Substitutions in a minibinder against a Micrococcales response regulator

The target was a response regulator transcription factor from Micrococcales.

Target sequence: MTDGREWEMPPSASAVRPGTGTITVVIVDDHLLVADAVASGLHGDHGLAVLAVAGSCAEGLAQVRRHRPRVCLLDQRLPDGLGTDLVPRLLEASPETAVLLVTGDDTVDVLHRAVRAGVMGIVRKGQRVSALRDAILRAAEGVTVLSARDVKRLLPPSGGHRPGPGEDLTPREREVLGLLVQGLAPREIASRLSISYATARNHVQSVIGKLGAHSTLEAVTIALRENIVSGP

Starting binder sequence: SSEADNSPEYAEAIQNAFLRGFREAGYEEPEALAERAFERLIEPVIRLKERGLYDTPEEQREASRAFRNAMRAIYARKDPDDIDNWFN

Predicted complex (target, then binder):
């Protein structure tokens, strides 16, 4: 016979204890019914723990500053501002947080703003909870999240360029960048190249710096746009 | 809200949350109960929102509270045949 027990929504930070391997999440979305439902679908599954649901930019910043989550799901339209404008402040408050922008806005301008702001990826509104979970897991591992459609829309027509981004990459750094473009996580890159995870992470950071990027997603976008790495 | 909001995915997230709750609490026929819970407890709130009548922060909190109360009722093993009275 099943005992009755009091149910609680996915908890505030005080109710969730971070463990080794737990991926912590903050959701920032003013559609609170949907955010609660999404949080309920995510919490306790695949090692995910939803720490907070915030309904505004101001509350979202406070929650990210407080909890320093591994991943932040951030809606683009909030009552007190745009998600893309909030991202730099989130990353300043918690540099290790991977931000996933959730948007129904299909304009190329939003895509460019998100990439410049430093998001780890972009997820379309209306995705199944399982797809959101997969995006969160990838972002937590340092893998960029961007659909093939959005990649295509970010690529300008090819043109000749003077010597620029990527010219100073070492052969190893070029290999690392190519694997990032293919969507491999740094841990997978480490395995593929038979190097330590720490060394792979250092190569990723060096690539980002040498490309003048502020994030892995921006570095991948530059690589694709400038044809820095050869295709498969 | 934008044209990109999609009612079926919105409904699916809420129904999946109810489904998980009914399964974990050990109810029989959790799929049918999840659909019924959504139709009886949540759909009226969503219809008001689609008409632009449910947009204030207070109304958003009311919708969130309705969902949380439904989940609480599920885990308290309230009688699903009495679902219309879970909020009374």
């Amino acid at each position: 016979m099943t005992d009755g027990r009091e149910w609680e929504m996915p908890p505030s930070a005080s109710a969730v204890r971070p463990g080794t391997g737990t991926i912590t999440v903050v959701i920032v979305d003013d559609h609170l019914l949907v955010a609660d439902a999404v949080a309920s679908g995510l919490h306790g599954d695949h090692g995910l723990a939803v720490l907070a649901v915030a309904g505004s930019c101001a509350e979202g910043l406070a929650q990210v500053r407080r909890h320093r989550p591994r991943v932040c799901l951030l809606d683009q339209r909030l009552p007190d501002g745009l998600g893309t404008d909030l991202v730099p402040r989130l990353l300043e408050a918690s540099p290790e947080t991977a931000v996933l922008l959730v948007t129904g806005d299909d304009t190329v301008d939003v895509l460019h703003r998100a990439v410049r702001a430093g998001v780890m990826g972009i997820v379309r509104k209306g995705q199944r909870v399982s797809a959101l979970r997969d995006a969160i897991l990838r972002a937590a591992e340092g893998v960029t999240v961007l659909s093939a459609r959005d990649v295509k829309r970010l690529l300008p027509p090819s043109g000749g360029h003077r010597p620029g981004p990527g010219e100073d990459l070492t052969p190893r750094e070029r290999e690392v960048l190519g694997l990032l473009v293919q969507g491999l996580a740094p841990r997978e890159i480490a395995s593929r190249l038979s190097i330590s995870y720490a060394t792979a992470r250092n190569h990723v950071q060096s690539v980002i710096g040498k490309l003048g990027a502020h994030s892995t997603l921006e570095a991948v976008t530059i690589a694709l746009r400038e044809n820095i790495v050869s295709g498969p | 809200s934008s044209e990109a909001d999609n009612s079926p995915e919105y409904a699916e997230a809420i129904q999946n949350a109810f489904l998980r709750g009914f399964r974990e609490a050990g109810y029989e026929e959790p799929e049918a109960l999840a659909e019924r819970a959504f139709e009886r407890l949540i759909e009226p709130v969503i219809r008001l929102k689609e008409r632009g009548l449910y947009d204030t922060p207070e109304e958003q909190r009311e919708a969130s509270r309705a969902f949380r109360n439904a989940m609480r009722a599920i885990y308290a093993r309230k009688d699903p045949d009495d679902i219309d009275n879970w909020f009374n």

Nothing here was measured; every structure and every effect on binding is a computed prediction.

1. The starting design served as the first template, the best design so far against which a mutant was compared. E9→Q removed the charge from a helix 1 residue of the binder that lay against target G126. Predicted binding was essentially unchanged, and the template was kept. Q9 rested on G126 just as the glutamate had, which suggested that this contact did not need a negative charge.

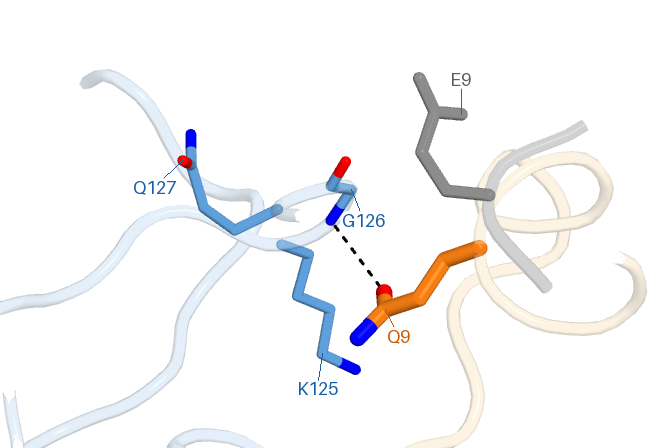
Binder substitution E9→Q beside target K125, G126 and Q127, with the old side chain in gray, the new one in orange and target residues in blue. Each close-up shows one of several predicted models, with close polar atoms joined by dashes; the text follows the consensus of the predictions, so the two can differ.

2. This mutant combined E12→Q in helix 1 with R68→P in helix 3. Binder E12 had formed a salt bridge with target R128, while binder R68 had packed against target M9 and D36 and paired with the charge of D36. Predicted affinity was far lower, and neither substitution was kept. The binder could no longer be placed reliably on the target. Losing both salt bridges and putting a proline into a helix were plausible causes, but the share of each substitution could not be separated.

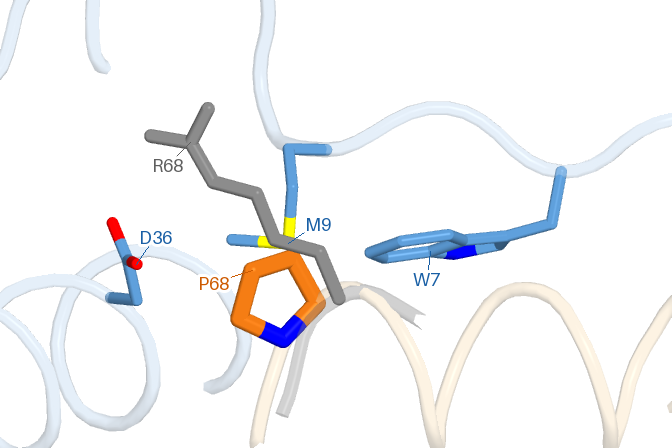
R68→P near target W7, M9 and D36, with the mutant laid onto the template's pose.

3. A17→T enlarged a helix 1 residue that had only grazed target A37 and S40. The mutant ranked far lower than the template and was set aside. No dependable model of the complex emerged. The alanine may have occupied a space too tight for a branched, polar side chain, and threonine is also less suited to a helix.

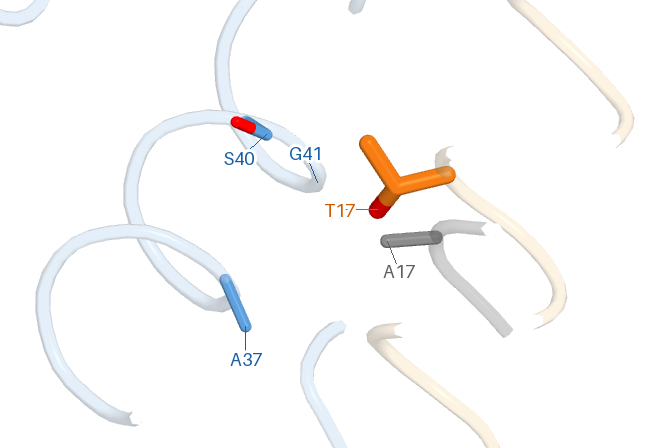
A17→T with target A37, S40 and G41.

4. In helix 3, F67→W replaced a ring that sat against target L33, D36 and A37. Predicted binding was reduced, so F67 stayed. The mutant's position on the target was uncertain, leaving no contacts to interpret. Since tryptophan is also aromatic and largely nonpolar, its greater bulk or different shape was the likely difficulty against this target helix.

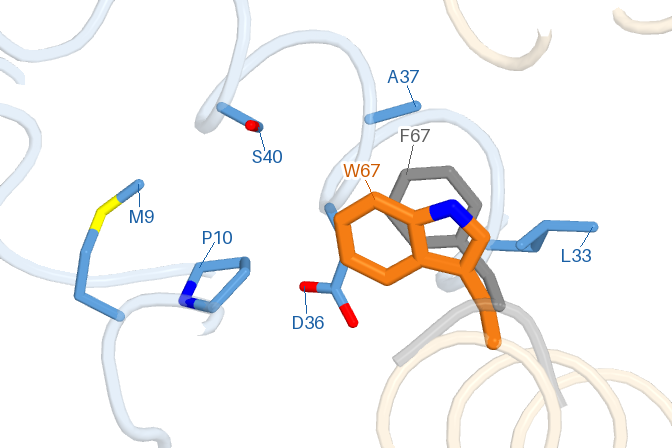
F67→W among target M9, P10, L33, D36, A37 and S40.

5. R20→K exchanged one positive side chain for another in helix 1, where the arginine had hydrogen bonded to the backbone of target S40 and H43. The substitution was predicted to boost binding greatly, and this mutant became the template. K20 kept both hydrogen bonds and also packed against target G41. The binder shifted as well: its E12 bonded to the backbone of target V129, its N16 met V129 and its E24 reached target A13, while its I42 left target L33. The slimmer lysine may have fitted better among the backbone carbonyls at the end of the target helix, letting helix 1 settle against the surface.

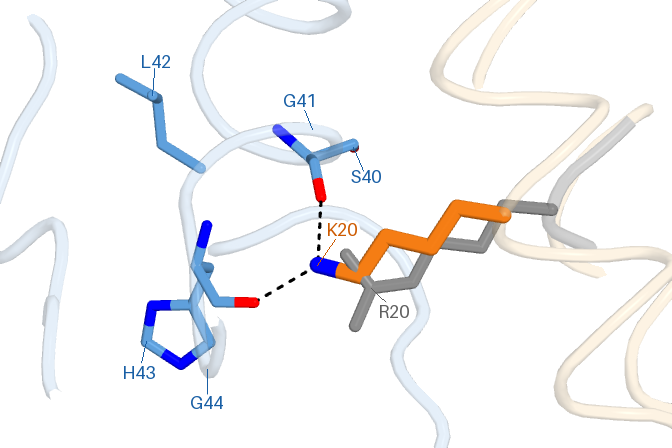
R20→K beside the target stretch from S40 to G44.

6. Y10→D and E59→G were made together. Binder Y10, in helix 1, had leaned on target V34, whereas E59, in helix 3, had no consistent partner on the target. Predicted affinity was higher, and both substitutions passed into the template. D10 still touched V34, and G59 made no lasting contact. Elsewhere, binder L41 gained packing on target L33, binder Q60 bonded to the L33 backbone and binder R68 packed against target D36, while the recent contacts of binder E12, N16 and E24 were lost. This exchange did not clearly explain the gain, and neither substitution could be credited alone.

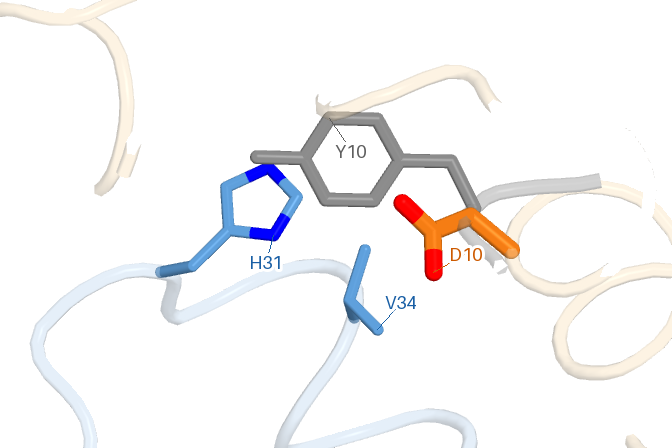
Y10→D with target H31 and V34.

7. F67→K put a flexible, charged side chain in place of the helix 3 ring that covered target L33, D36 and A37. Predicted binding was sharply reduced, and the template stood. The mutant had no well-defined binding mode. Although target D36 offered an opposite charge nearby, lysine probably could not replace the ring's nonpolar packing and would have been costly to bury. Together with mutant 4, this suggested that both shape and hydrophobicity mattered here.

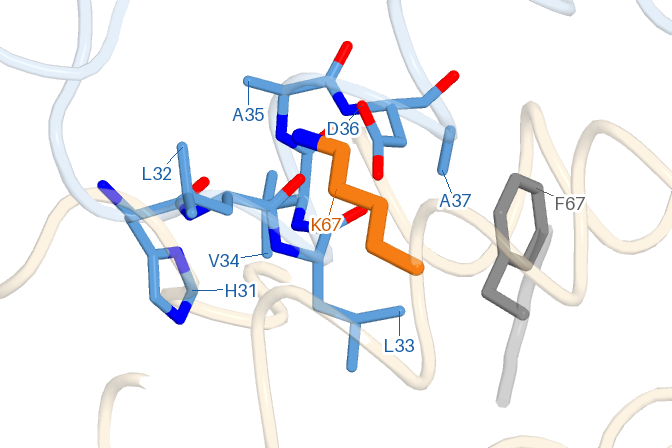
F67→K against target residues H31 to A37, with the mutant laid onto the template's pose.

8. Binder A13, in helix 1, had made only glancing contact with target A37, V38 and V129, and A13→V added two methyl groups there. The mutant ranked about level with the template and was not carried forward. V13 packed against all three target residues, but binder E12 lost its packing on target R128. The fuller hydrophobic contact may have been offset by that loss.

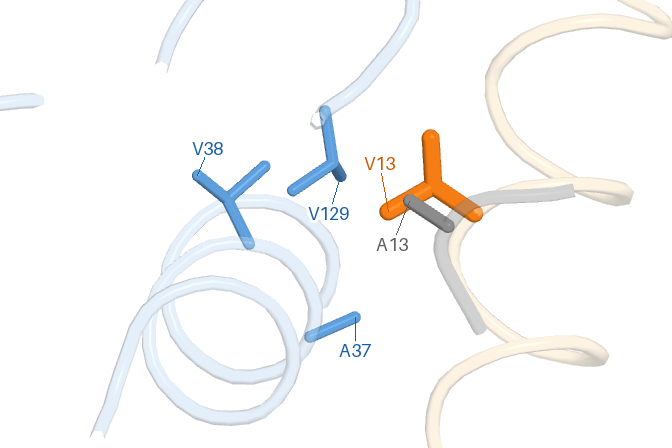
Binder A13→V facing target A37, V38 and V129.

9. D5→L made a residue in the binder's N-terminal loop hydrophobic. In the template, the aspartate had just brushed target H31. Predicted affinity was about the same, and D5 was retained. L5 only skimmed target L33. Farther off, binder S64 gained a hydrogen bond to target R5, which also came close to the like charge of binder R68. With so little contact from either side chain, position 5 appeared to contribute little.

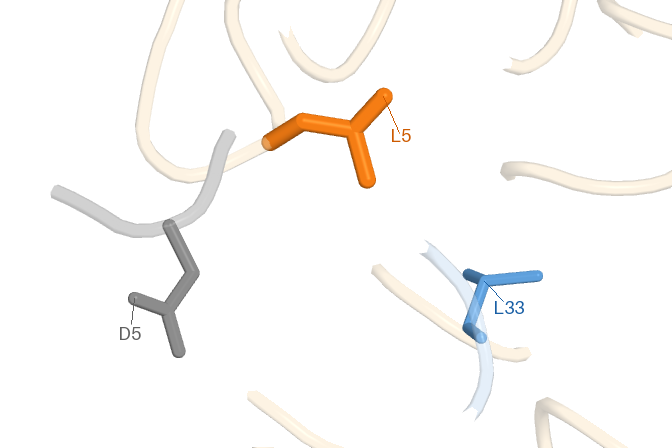
D5→L near target L33, with the template binder laid onto the mutant's pose.

10. In helix 2, L41→W enlarged a side chain that rested on target L33. This was predicted to diminish binding strongly, and the leucine stayed. W41 still packed against L33, so the contacts did not account for the drop. One possibility was that the large indole fitted poorly between the target and the binder's own helices.

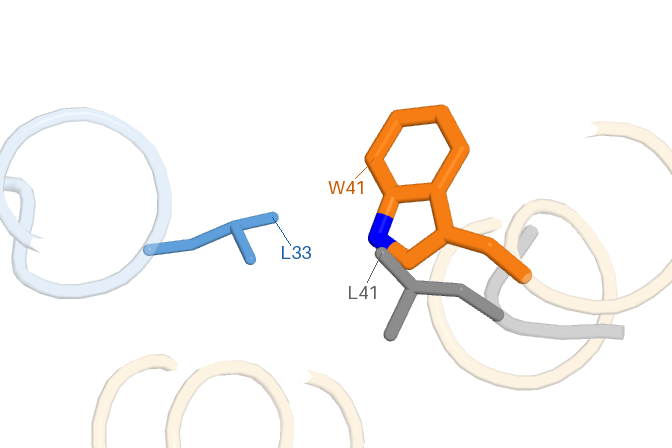
L41→W next to target L33.

11. S64→A removed the hydroxyl from a helix 3 residue that touched target L32 and hydrogen bonded to target D36. The substitution left predicted binding practically unchanged and was not adopted. A64 kept the L32 contact without the hydrogen bond. That bond seemed dispensable, perhaps because binder R68 also engaged D36 or because alanine's preference for helices made up for it.

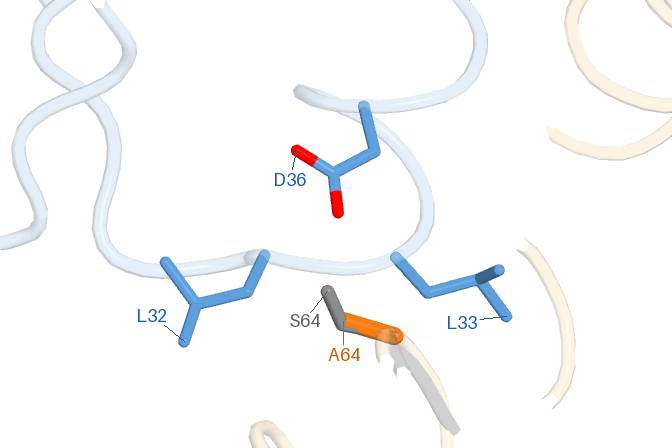
S64→A with target L32, L33 and D36.

12. E9→W placed a large aromatic side chain in helix 1, where the glutamate had packed only against target G126. Predicted binding was improved, and the mutant became the template. W9 lay against target V102, V123, K125, Q127, R128, V129 and L132. Binder N6 now touched target K125, binder E12 regained its bond to the V129 backbone and binder D55 hydrogen bonded to target H31. Binder L41, Q60 and R68 lost their packing on target L33, L32 and D36, respectively. The indole probably filled a largely nonpolar pocket that neither glutamate nor the glutamine of mutant 1 could occupy.

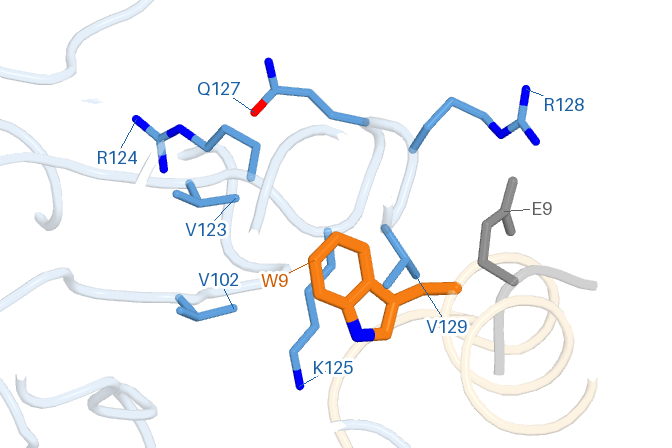
E9→W among target V102, V123, R124, K125, Q127, R128 and V129.

13. E12→I replaced a helix 1 glutamate that packed against target R128 and V129, formed a salt bridge with R128 and hydrogen bonded to the V129 backbone. The mutant ranked far lower and was dropped. I12 made only faint contact with V129. Binder W9, Q60 and F67 picked up contacts with target V38, L32 and S40, respectively, but binder N6 left target K125, F67 left target P10 and R68 lost a bond to the backbone of target E8. The likeliest cause was that isoleucine could supply neither the charge nor the hydrogen bond of the carboxylate.

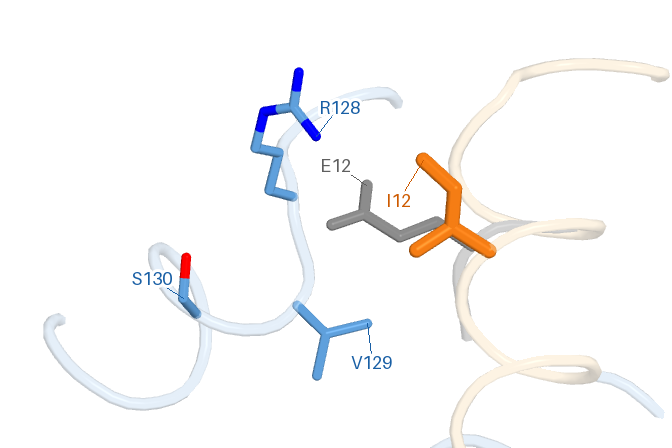
E12→I with target R128, V129 and S130.

14. A13→V in helix 1 was paired with Y75→F in helix 3. In this template, binder A13 touched target V129, and binder Y75 lay along the target's loop residues P11, S12 and A13. Predicted affinity hardly moved, and the template was retained. V13 again reached target A37, V38 and V129, and F75 kept the tyrosine's contacts. Binder F67 gained target S40, while binder W9 lost target Q127 and binder Y54 lost target L33. As A13→V alone had been neutral on an earlier template, the tyrosine hydroxyl was probably unimportant, although opposing effects could not be excluded.

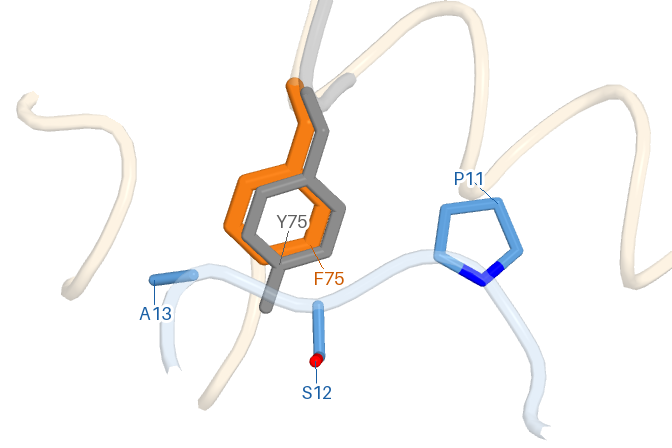
Y75→F along target P11, S12 and A13.

15. N6→Y introduced an aromatic ring into the binder's N-terminal loop, where the asparagine had rested against target K125. Predicted binding was effectively unchanged, so N6 remained. Y6 found no stable contact with the target, and binder L41 took over from binder Y54 in touching target L33. The contact between position 6 and K125 therefore seemed to be a minor one.

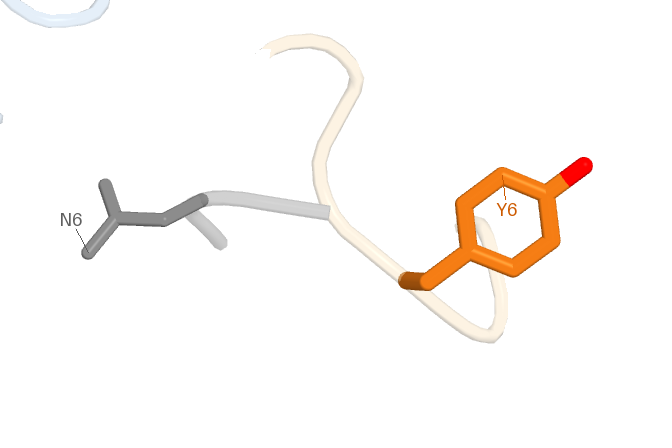
N6→Y, with the template binder laid onto the mutant's pose and no target residue near enough to be drawn.

The best design overall was mutant 12, which carried E9→W, Y10→D, R20→K and E59→G. It ranked far higher than the starting design, and its interface was predicted with confidence.

Final binder sequence: SSEADNSPWDAEAIQNAFLKGFREAGYEEPEALAERAFERLIEPVIRLKERGLYDTPEGQREASRAFRNAMRAIYARKDPDDIDNWFN

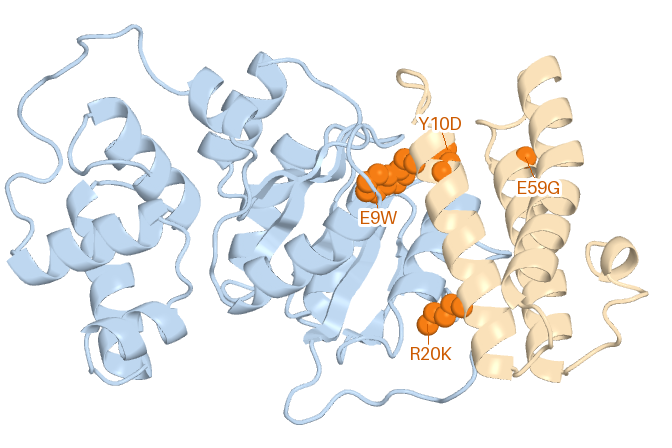
The whole final complex, with the target in pale blue, the binder in pale orange and the side chains that differ from the start as orange spheres.

The predictions favored a binder that engaged this target mainly through helices 1 and 3. On helix 1, they preferred tryptophan at position 9, in the pocket lined by target V102, V123, V129 and L132. They also favored glutamate at 12, paired with target R128 and the V129 backbone, and lysine over arginine at 20, against the backbone of target S40 and H43. Position 17, facing target A37, did best with the small alanine. On helix 3, phenylalanine was the preferred cover at 67 for target L33, D36 and A37. Binder R68 supplied a salt bridge to D36, although it was never changed alone, and binder D10 and G59 were likewise supported only as a pair.

Binder positions 5, 6, 13, 64 and 75 tolerated the substitutions tried without any predicted gain. The changes to avoid, according to the predictions, were added bulk at 17, 41 or 67, a positive charge at 67, a nonpolar replacement for the carboxylate at 12 and, probably, a proline at 68. A larger side chain was favored only at position 9, where the modelled target had a pocket to receive it.